Side-chain swaps in a nanobody directed at ATP synthase subunit delta

The starting design is a 120-residue nanobody (VHH) that sits against a largely helical surface of ATP synthase subunit delta from a Planctomycetota bacterium. The target sequence may represent one domain of that protein. Structures and outcomes alike come from computation, and nothing here is measured in an assay.

Target sequence: MLIEKIPALYGRALLEAADDAGVLDEVAEEVAFFGDLLAEDADLVLFVESPRIESSRKSDVFERTLRGKGTDIFVNFLLLLVDKGREGELRAVLEAFGTLHDEHIGLVRVEVVSSRSFKAENVENLSAAISASLGKEVVVNNKVDPEMLGGIIVRYEGMVADGSLKTALKELRSEMLSLKFESELVHEN

Starting nanobody sequence: EVQLVESGGGLVQAGGSLRLSCAASGFTISDYFMYWYRQAPGKEREWVAAILTNGNTSYADSVKGRFTISRDNSKNTVYLQMNSLKPEDTAVYYCNVVRPTGVGLGPQYWGQGTQVTVSS

Backbone model:
């Protein structure tokens, strides 16, 4: 029997409650939006996660700013975290939800790290081809790391139950290495 | 069987006060998040106040400083004390509860509502 970590337990509970209530898409958008806010605003993270901020201030801010604007499922869930003293794990809970939601809808996320950017058209064509081949929705994101010494790093998560998917991603890596970059010769950093 | 019965509504002059009650049966209110909502004619239902299981309270900006949510566990009842009432406070007021469980939330329950009318 696997013991789930606390953030995964809360993330699963949110997903199940939202799905049962027929608002899973709305809640997923709210999770993504709030996760982005937390990623971009260190002061918001400090407010939510700091044990020096009273729980009453946290719950009051969530109610006043989000109630009536977000789904009741999502707002009540934030209040549940504060009530249980788990609001310090909010970012981890939202990340766990995102992973579980991707699995729920059959989404495969692939990150390709390279020293120079690929043409957006080539990235889109490859993601569409892999999607059609696997019968799953695939999103490819190209990240540039100019300090890479060369080559391409392909990262994927939550997919390794199917060995054919791993092979398809290796072929994707090979095809992207053979593609003509929009700009000049790849420069080793 | 879970039931919520609101009472205490009525007609009151602007500047006056009312105290709403939400009597619960079939459960213990100390285990629940408890809320007051209101719905004015032709408008969507809006949140007014909350009291959480740990006693934390919150208020909508439009009522903060004028309304006070409280509970009496011995009477299994939640209250909304409404002071300095304005015509804009005219609405049907609803009691709402949600039970936090383990890592999730149980079903919501609503009362039938009580009418508050504030005349100018």
């Amino acid at each position: 029997m696997l013991i789930e970590k606390i953030p995964a337990l809360y993330g699963r509970a949110l997903l199940e409650a939202a799905d049962d209530a027929g608002v899973l898409d709305e809640v997923a958008e709210e999770v993504a939006f709030f996760g982005d806010l937390l990623a971009e605003d260190a002061d918001l993270v400090l407010f939510v996660e700091s044990p020096r901020i009273e729980s009453s201030r946290k719950s009051d801010v969530f109610e006043r700013t989000l109630r009536g604007k977000g789904t009741d499922i999502f707002v009540n869930f934030l209040l549940l975290l504060v009530d249980k003293g788990r609001e310090g794990e909010l970012r981890a809970v939202l990340e766990a939800f995102g992973t579980l939601h991707d699995e729920h809808i059959g989404l495969v996320r692939v990150e390709v790290v390279s020293s120079r950017s690929f043409k957006a058209e080539n990235v889109e064509n490859l993601s569409a081809a892999i999607s059609a081949s696997l019968g799953k929705e695939v999103v490819v994101n190209n990240k540039v790391d100019p300090e890479m010494l060369g080559g391409i790093i392909v990262r994927y998560e939550g997919m390794v139950a199917d060995g054919s998917l791993k092979t398809a991603l290796k072929e994707l890596r090979s095809e992207m290495l053979s593609l003509k970059f929009e700009s000049e010769l790849v420069h080793e950093n | 069987e879970v039931q919520l019965v609101e009472s205490g509504g009525g007609l009151v002059q602007a500047g006056g006060s009312l105290r709403l009650s939400c009597a619960a049966s079939g459960f213990t209110i100390s285990d629940y998040f408890m809320y007051w909502y209101r719905q004015a004619p032709g408008k969507e239902r809006e949140w007014v106040a909350a009291i959480l299981t740990n006693g934390n309270t919150s208020y909508a900006d439009s009522v903060k400083g004028r309304f006070t949510i409280s509970r009496d566990n011995s009477k299994n009842t939640v209250y909304l004390q409404m002071n300095s009432l304005k015509p804009e406070d005219t609405a049907v007021y609803y009691c709402n509860v949600v039970r936090p469980t383990g890592v999730g939330l149980g079903p919501q329950y609503w009362g039938q509502g009580t009418q508050v009318t504030v005349s100018s």

Numbering is sequential along each chain and follows no antibody scheme. In CDR1, binder F33 rests on target L79, L80 and D83, while binder Y35 lies against target R67 and hydrogen-bonds to target N76. In CDR2, binder L52 touches target L79, binder T53 hydrogen-bonds to target D83, binder N56 meets target S55 and S56, and binder S58 leans on target E63. In CDR3, binder V103 covers target L9 and Y10, and binder L105 covers target N76 and L80.

The framework also takes part. Binder W47 lies across target E63, R64 and R67, and target R64 forms a salt bridge with binder D61 while sitting near the like charge of binder K64. Every swap is made in the binder, and each candidate is built from and compared with the incumbent, the best design up to that point.

In the S58K+L105Q candidate, the predicted bond with the target is far weaker than in the starting design. No reliable pose emerges. Glutamine puts a polar amide where leucine covered target L80, and lysine, though opposite in charge to target E63, is much longer than the serine it replaces. Either could be responsible.

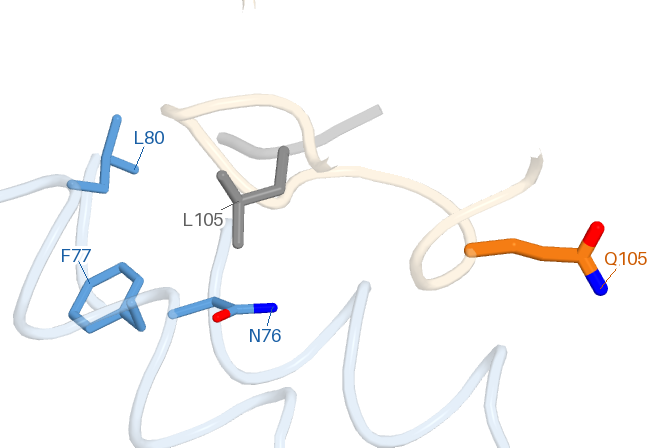
L105Q, laid onto the incumbent's pose near target N76, F77 and L80, with the old side chain gray, the new one orange and target residues blue, as in all close-ups. Only one of the repeated predictions is pictured each time, with dashes for its possible hydrogen bonds; only those that persist from model to model count as bonds in the text.

For A50Y+T53K, the modelled interface binds far worse, and its geometry becomes uncertain. Binder A50 in CDR2 only grazes target E63, and there may be no room for an aromatic ring. Lysine gives up the threonine's hydrogen bond to target D83 but could complement its charge. The two effects cannot be separated.

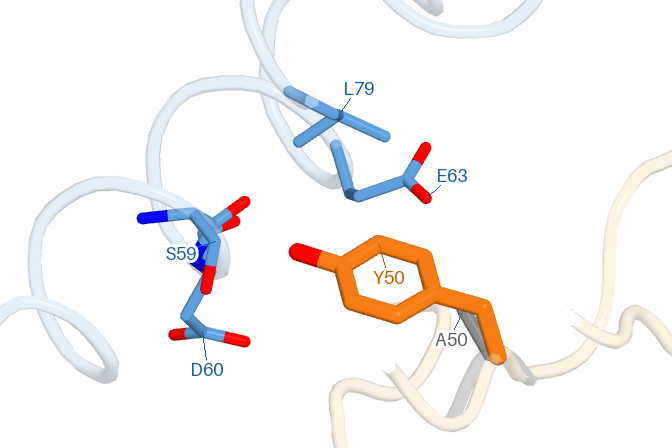
A50Y, laid onto the incumbent's pose near target S59, D60, E63 and L79.

With N56D, predicted affinity falls far below that of the incumbent, and the nanobody has no dependable placement. The asparagine hydrogen-bonds to target S55 and rests on target S56. Aspartate has nearly the same shape, so the likely cause is the loss of the amide as a hydrogen-bond donor, or the arrival of a negative charge at a site that is already acidic.

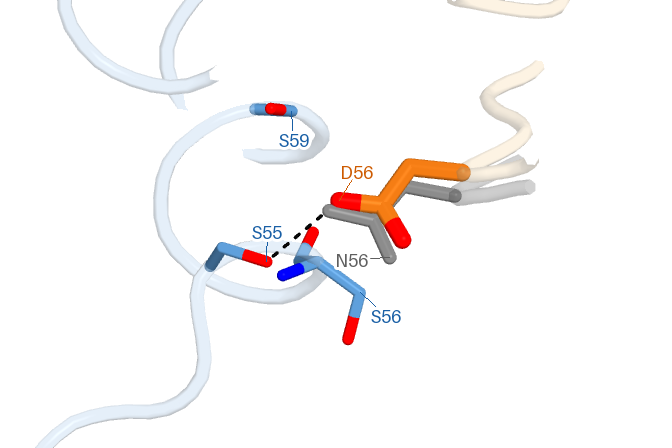
N56D beside target S55, S56 and S59.

Next to the incumbent, V103S is predicted to bind far worse. The valine's methyl groups lie against target L9 and Y10, whereas the serine variant yields no trustworthy complex. A smaller, polar side chain probably covers this hydrophobic patch poorly.

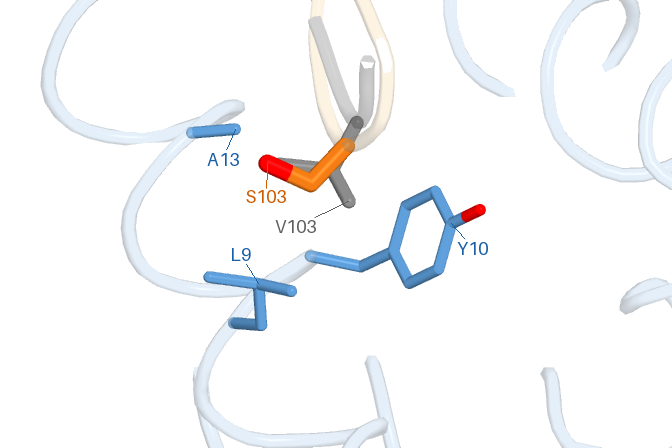
V103S beside target L9, Y10 and A13.

With T53V included, the binder is expected to track the incumbent closely. Valine lacks the hydroxyl that bonded to target D83 and only brushes that residue. Neighbouring binder N54, however, gains backbone and side-chain hydrogen bonds to the same aspartate, which may compensate. The swap is not kept.

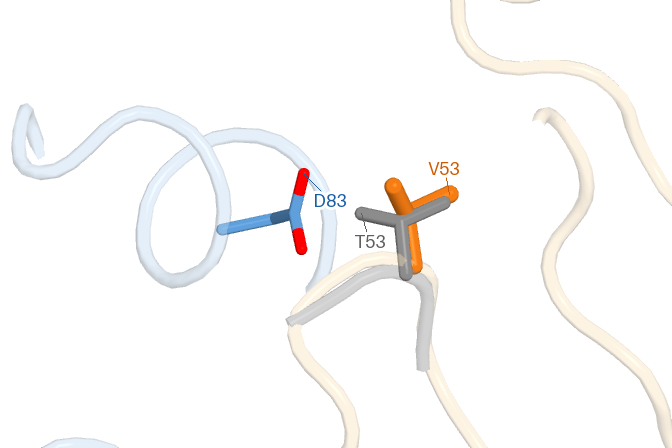
T53V beside target D83.

In Y35T+S58A, the computed bond with the target is weaker than in the incumbent, and the pose is unresolved. Threonine is probably too short to reproduce the tyrosine's contacts with target R67 and N76, while alanine removes a hydroxyl next to target E63. Their shares of the loss are unknown.

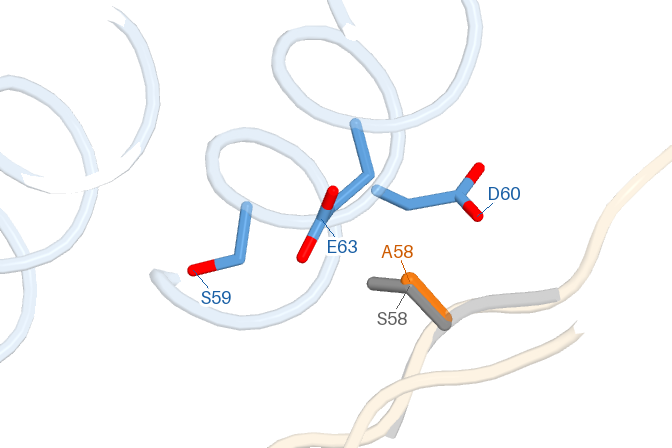
S58A beside target S59, D60 and E63.

For L105I, the interface is predicted to bind about as well as before. Isoleucine sits on target N76 and L80 just as leucine does, although binder F33 slips off target L80 and binder V103 off target L9. The position appears to tolerate a differently branched hydrocarbon, and the incumbent stands.

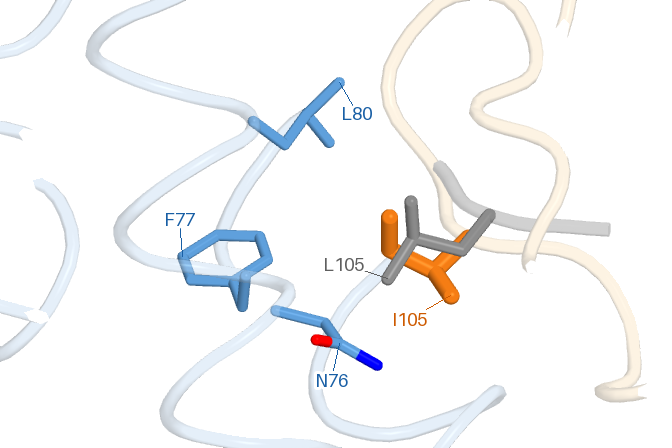
L105I beside target N76, F77 and L80.

V103T brings a large drop in predicted affinity, again without a credible pose. Threonine keeps the shape of valine and merely exchanges a methyl for a hydroxyl. Together with the serine result, this suggests that the patch at target L9 and Y10 needs a nonpolar partner, and that matching the size is not enough.

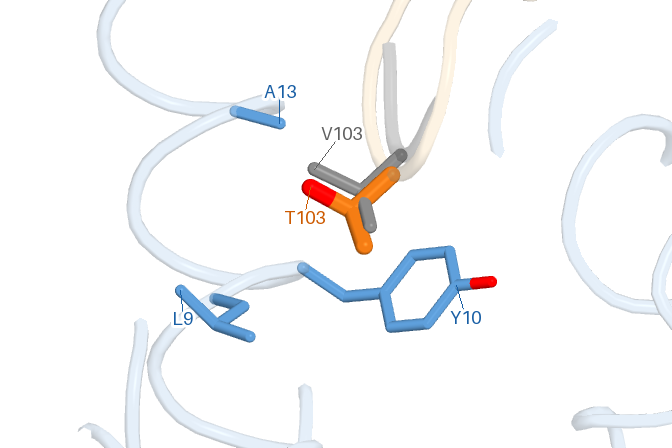
V103T beside target L9, Y10 and A13.

Compared with the incumbent, T53R is predicted to bind better. The hydrogen bond to target D83 becomes a salt bridge, which apparently outweighs the nearby positive charge of target K84. A basic residue is thus acceptable here, which casts suspicion on the tyrosine in A50Y+T53K, although lysine is never tested alone. T53R becomes the incumbent.

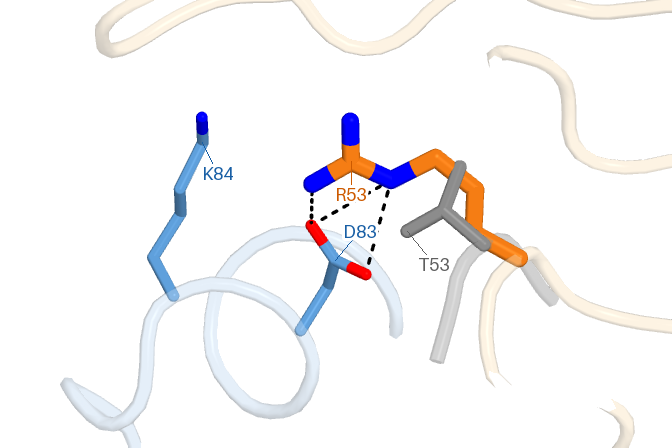
T53R beside target D83 and K84.

Carrying P100V+L105V, the binder is expected to outbind the incumbent by a wide margin. In CDR3, binder V100 only skims target L80 and D83, as the proline did, along with target K84, and binder V105 keeps the contacts with target N76 and L80. The clearer changes lie elsewhere: binder Y35 gains a hydrogen bond to target E63, and binder V98 settles on target N76. Removing the proline's backbone constraint and shortening the leucine may let the loop seat more closely, but neither swap can be credited alone. Both are carried forward.

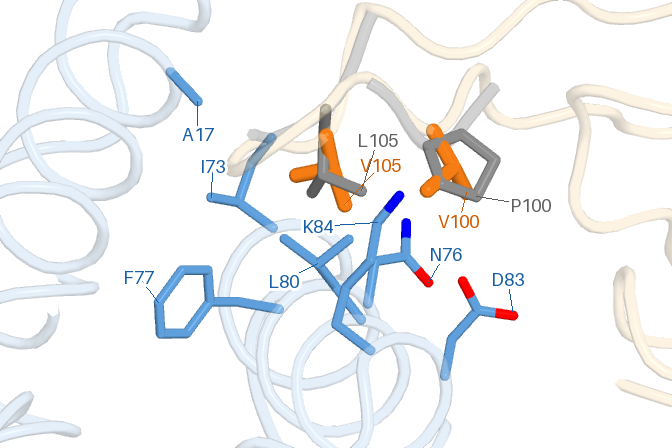
P100V and L105V among target A17, I73, N76, F77, L80, D83 and K84.

In A50G+R53V, the predicted bond with the target is stronger than in the incumbent. Binder G50 makes no lasting contact, and the salt bridge to target D83 disappears. Instead, the backbones of binder V53 and N54 hydrogen-bond to that aspartate, and binder L52 and N54 press against it. Binder Y35 no longer leans on target R67, and binder S58 loses a hydrogen bond to target D60. Glycine may give CDR2 room to close around target D83; valine alone was neutral relative to threonine, but in an earlier background, so the credit stays with the pair. This candidate is the new incumbent.

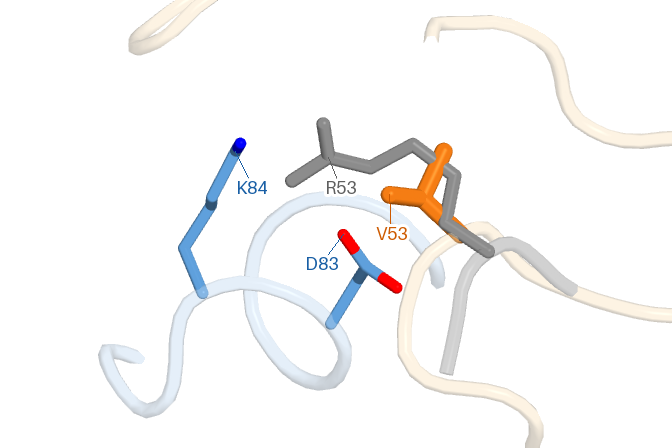
R53V beside target D83 and K84.

For Y35R+L52Y, the modelled interface binds far worse, and no convincing arrangement is found. In the incumbent, binder Y35 hydrogen-bonds to both target E63 and R67. Arginine might suit the former but would be repelled by the latter. The new tyrosine also adds bulk where leucine fits against target L79 and D83, so the cause is ambiguous.

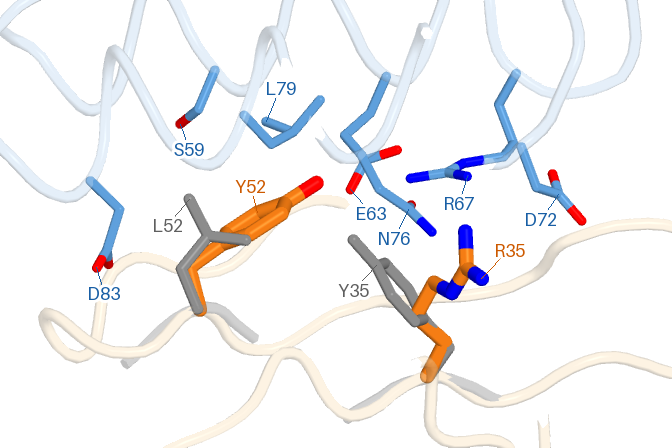
Y35R and L52Y, laid onto the incumbent's pose near target S59, E63, R67, D72, N76, L79 and D83.

With N54L+Y59K, predicted affinity is diminished. Binder L54 retains the backbone hydrogen bond and contact with target D83, and binder K59 stays as peripheral to target D60 and R64 as the tyrosine was. The losses are in neighbouring residues: binder L52 and V53 let go of target D83, and binder N56 loses its bond to the backbone of target S55. New contacts between binder S58 and target D60 seem not to offset this shift in CDR2, which cannot be assigned to either swap.

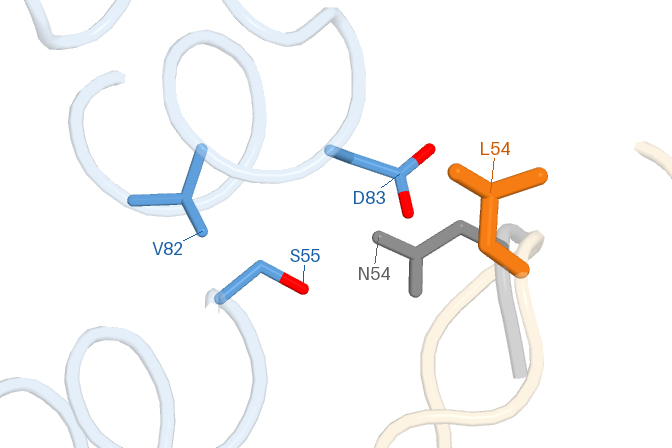
N54L beside target S55, V82 and D83.

Next to the incumbent, S58L is predicted to bind worse. Leucine reaches target S59 and D60 as well as E63, but it lays hydrocarbon on a polar, acidic surface. Binder Y35 trades target E63 for a hydrogen bond to target N76, and binder L52 leaves target D83. Despite new hydrogen bonds from binder W47 to target E63 and binder N54 to target D83, the extra bulk appears to disturb a better arrangement.

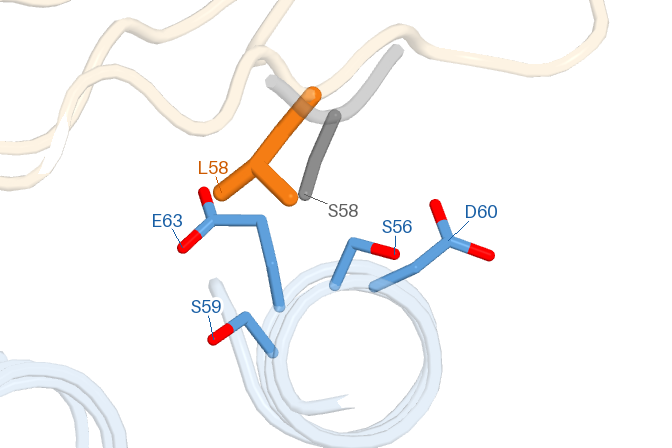
S58L beside target S56, S59, D60 and E63.

With L52Q+S58D, the binder is expected to fall far short of the incumbent, and its position on the target is undetermined. Glutamine replaces the hydrophobic partner of target L79, while aspartate brings a negative charge close to target D60 and E63. Both are plausible liabilities.

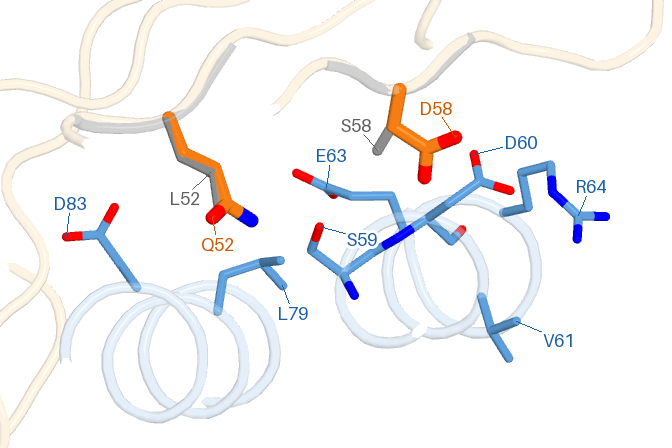
L52Q and S58D, laid onto the incumbent's pose near target S59, D60, V61, E63, R64, L79 and D83.

In L52Y+V98Y, the computed bond with the target is weaker. Binder Y52 keeps target L79 but swings from D83 toward target S59 and E63, hydrogen-bonding to the glutamate. Binder Y98 adds target D72 to its contact with N76. Binder Y35 again moves from target E63 to N76, binder N54 gains a bond to target D83, and binder W47 loses target R64. The larger rings may displace useful contacts as they make their own. Since L52Y allows a pose here, Y35R is the likelier cause of the earlier collapse.

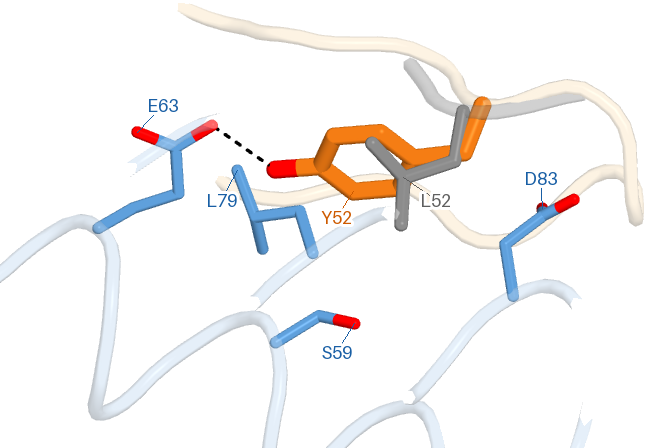
L52Y beside target S59, E63, L79 and D83.

For Y35N+V105G, the interface is predicted to bind far worse, with no settled pose. Asparagine is probably too short to link target E63 and R67, and glycine leaves no side chain to cover target N76 and L80. Either loss could account for the result.

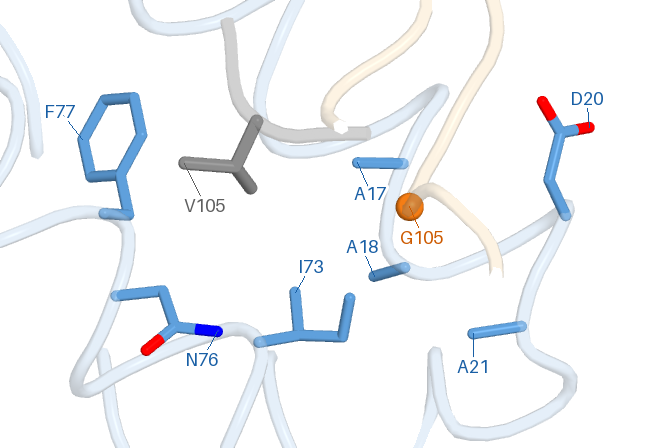
V105G, laid onto the incumbent's pose near target A17, A18, D20, A21, I73, N76 and F77.

With Y59R, predicted affinity is essentially retained. Arginine, like tyrosine, makes only marginal contact with target D60 and R64, and the one gain is that binder S58 touches target D60. This side chain seems to contribute little, and the incumbent is unchanged.

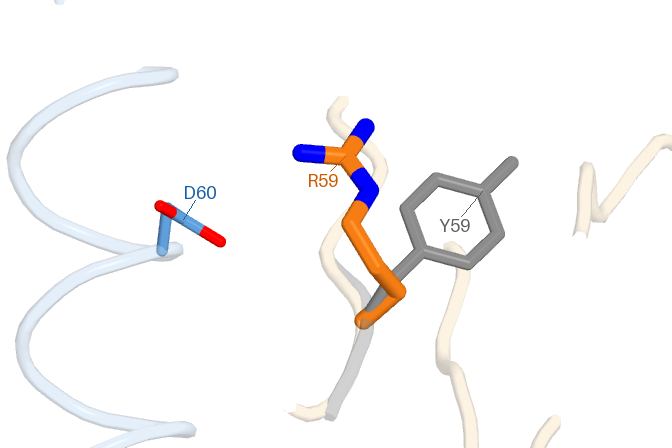
Y59R beside target D60.

The best design overall is the A50G+R53V candidate, which differs from the start by A50G+T53V+P100V+L105V. It is predicted to bind far better than the starting design, and its interface is modelled with confidence.

Final nanobody sequence: EVQLVESGGGLVQAGGSLRLSCAASGFTISDYFMYWYRQAPGKEREWVAGILVNGNTSYADSVKGRFTISRDNSKNTVYLQMNSLKPEDTAVYYCNVVRVTGVGVGPQYWGQGTQVTVSS

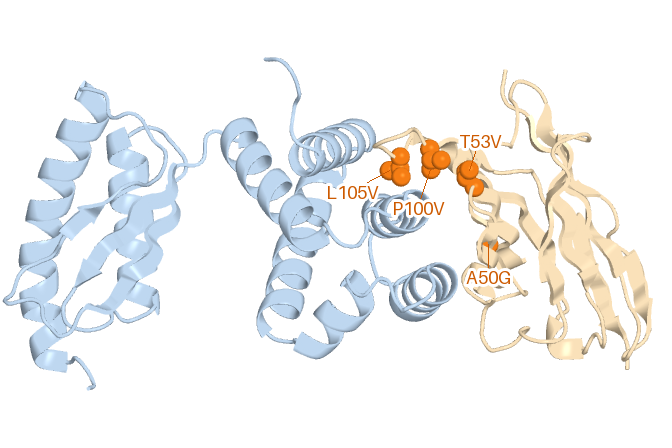
The whole final complex, with the target pale blue, the binder pale orange and the side chains that differ from the start as orange spheres.

The predictions favor compact nonpolar side chains in CDR3. Binder V103 covers target Y10 and A13 and tolerates neither serine nor threonine, while binder V98, V100 and V105 cover target N76 and L80. Hydrogen bonds from the backbone of binder G102 to target Y10 and from binder Q108 to target D72 flank this patch. Binder F33 and L52 supply hydrophobic cover for target L79, and target D83 is held by the backbone of binder V53 and N54, in a loop that also carries G50. Arginine at binder position 53 offers another way to engage that aspartate.

On the polar part of the site, the predictions favor a neutral amide at binder position 56 for target S55 and S59, a small serine at binder position 58, and tyrosine at binder position 35 to span target E63 and R67. Binder W47 and the salt bridge from binder D61 to target R64 persist but are never varied. The clearest things to avoid are a hydroxyl at binder position 103, aspartate at 56 and leucine at 58. Replacing binder Y35 or L52, enlarging binder positions 50 or 98, and putting glutamine or glycine at binder position 105 also look unfavorable, although that evidence comes only from paired swaps.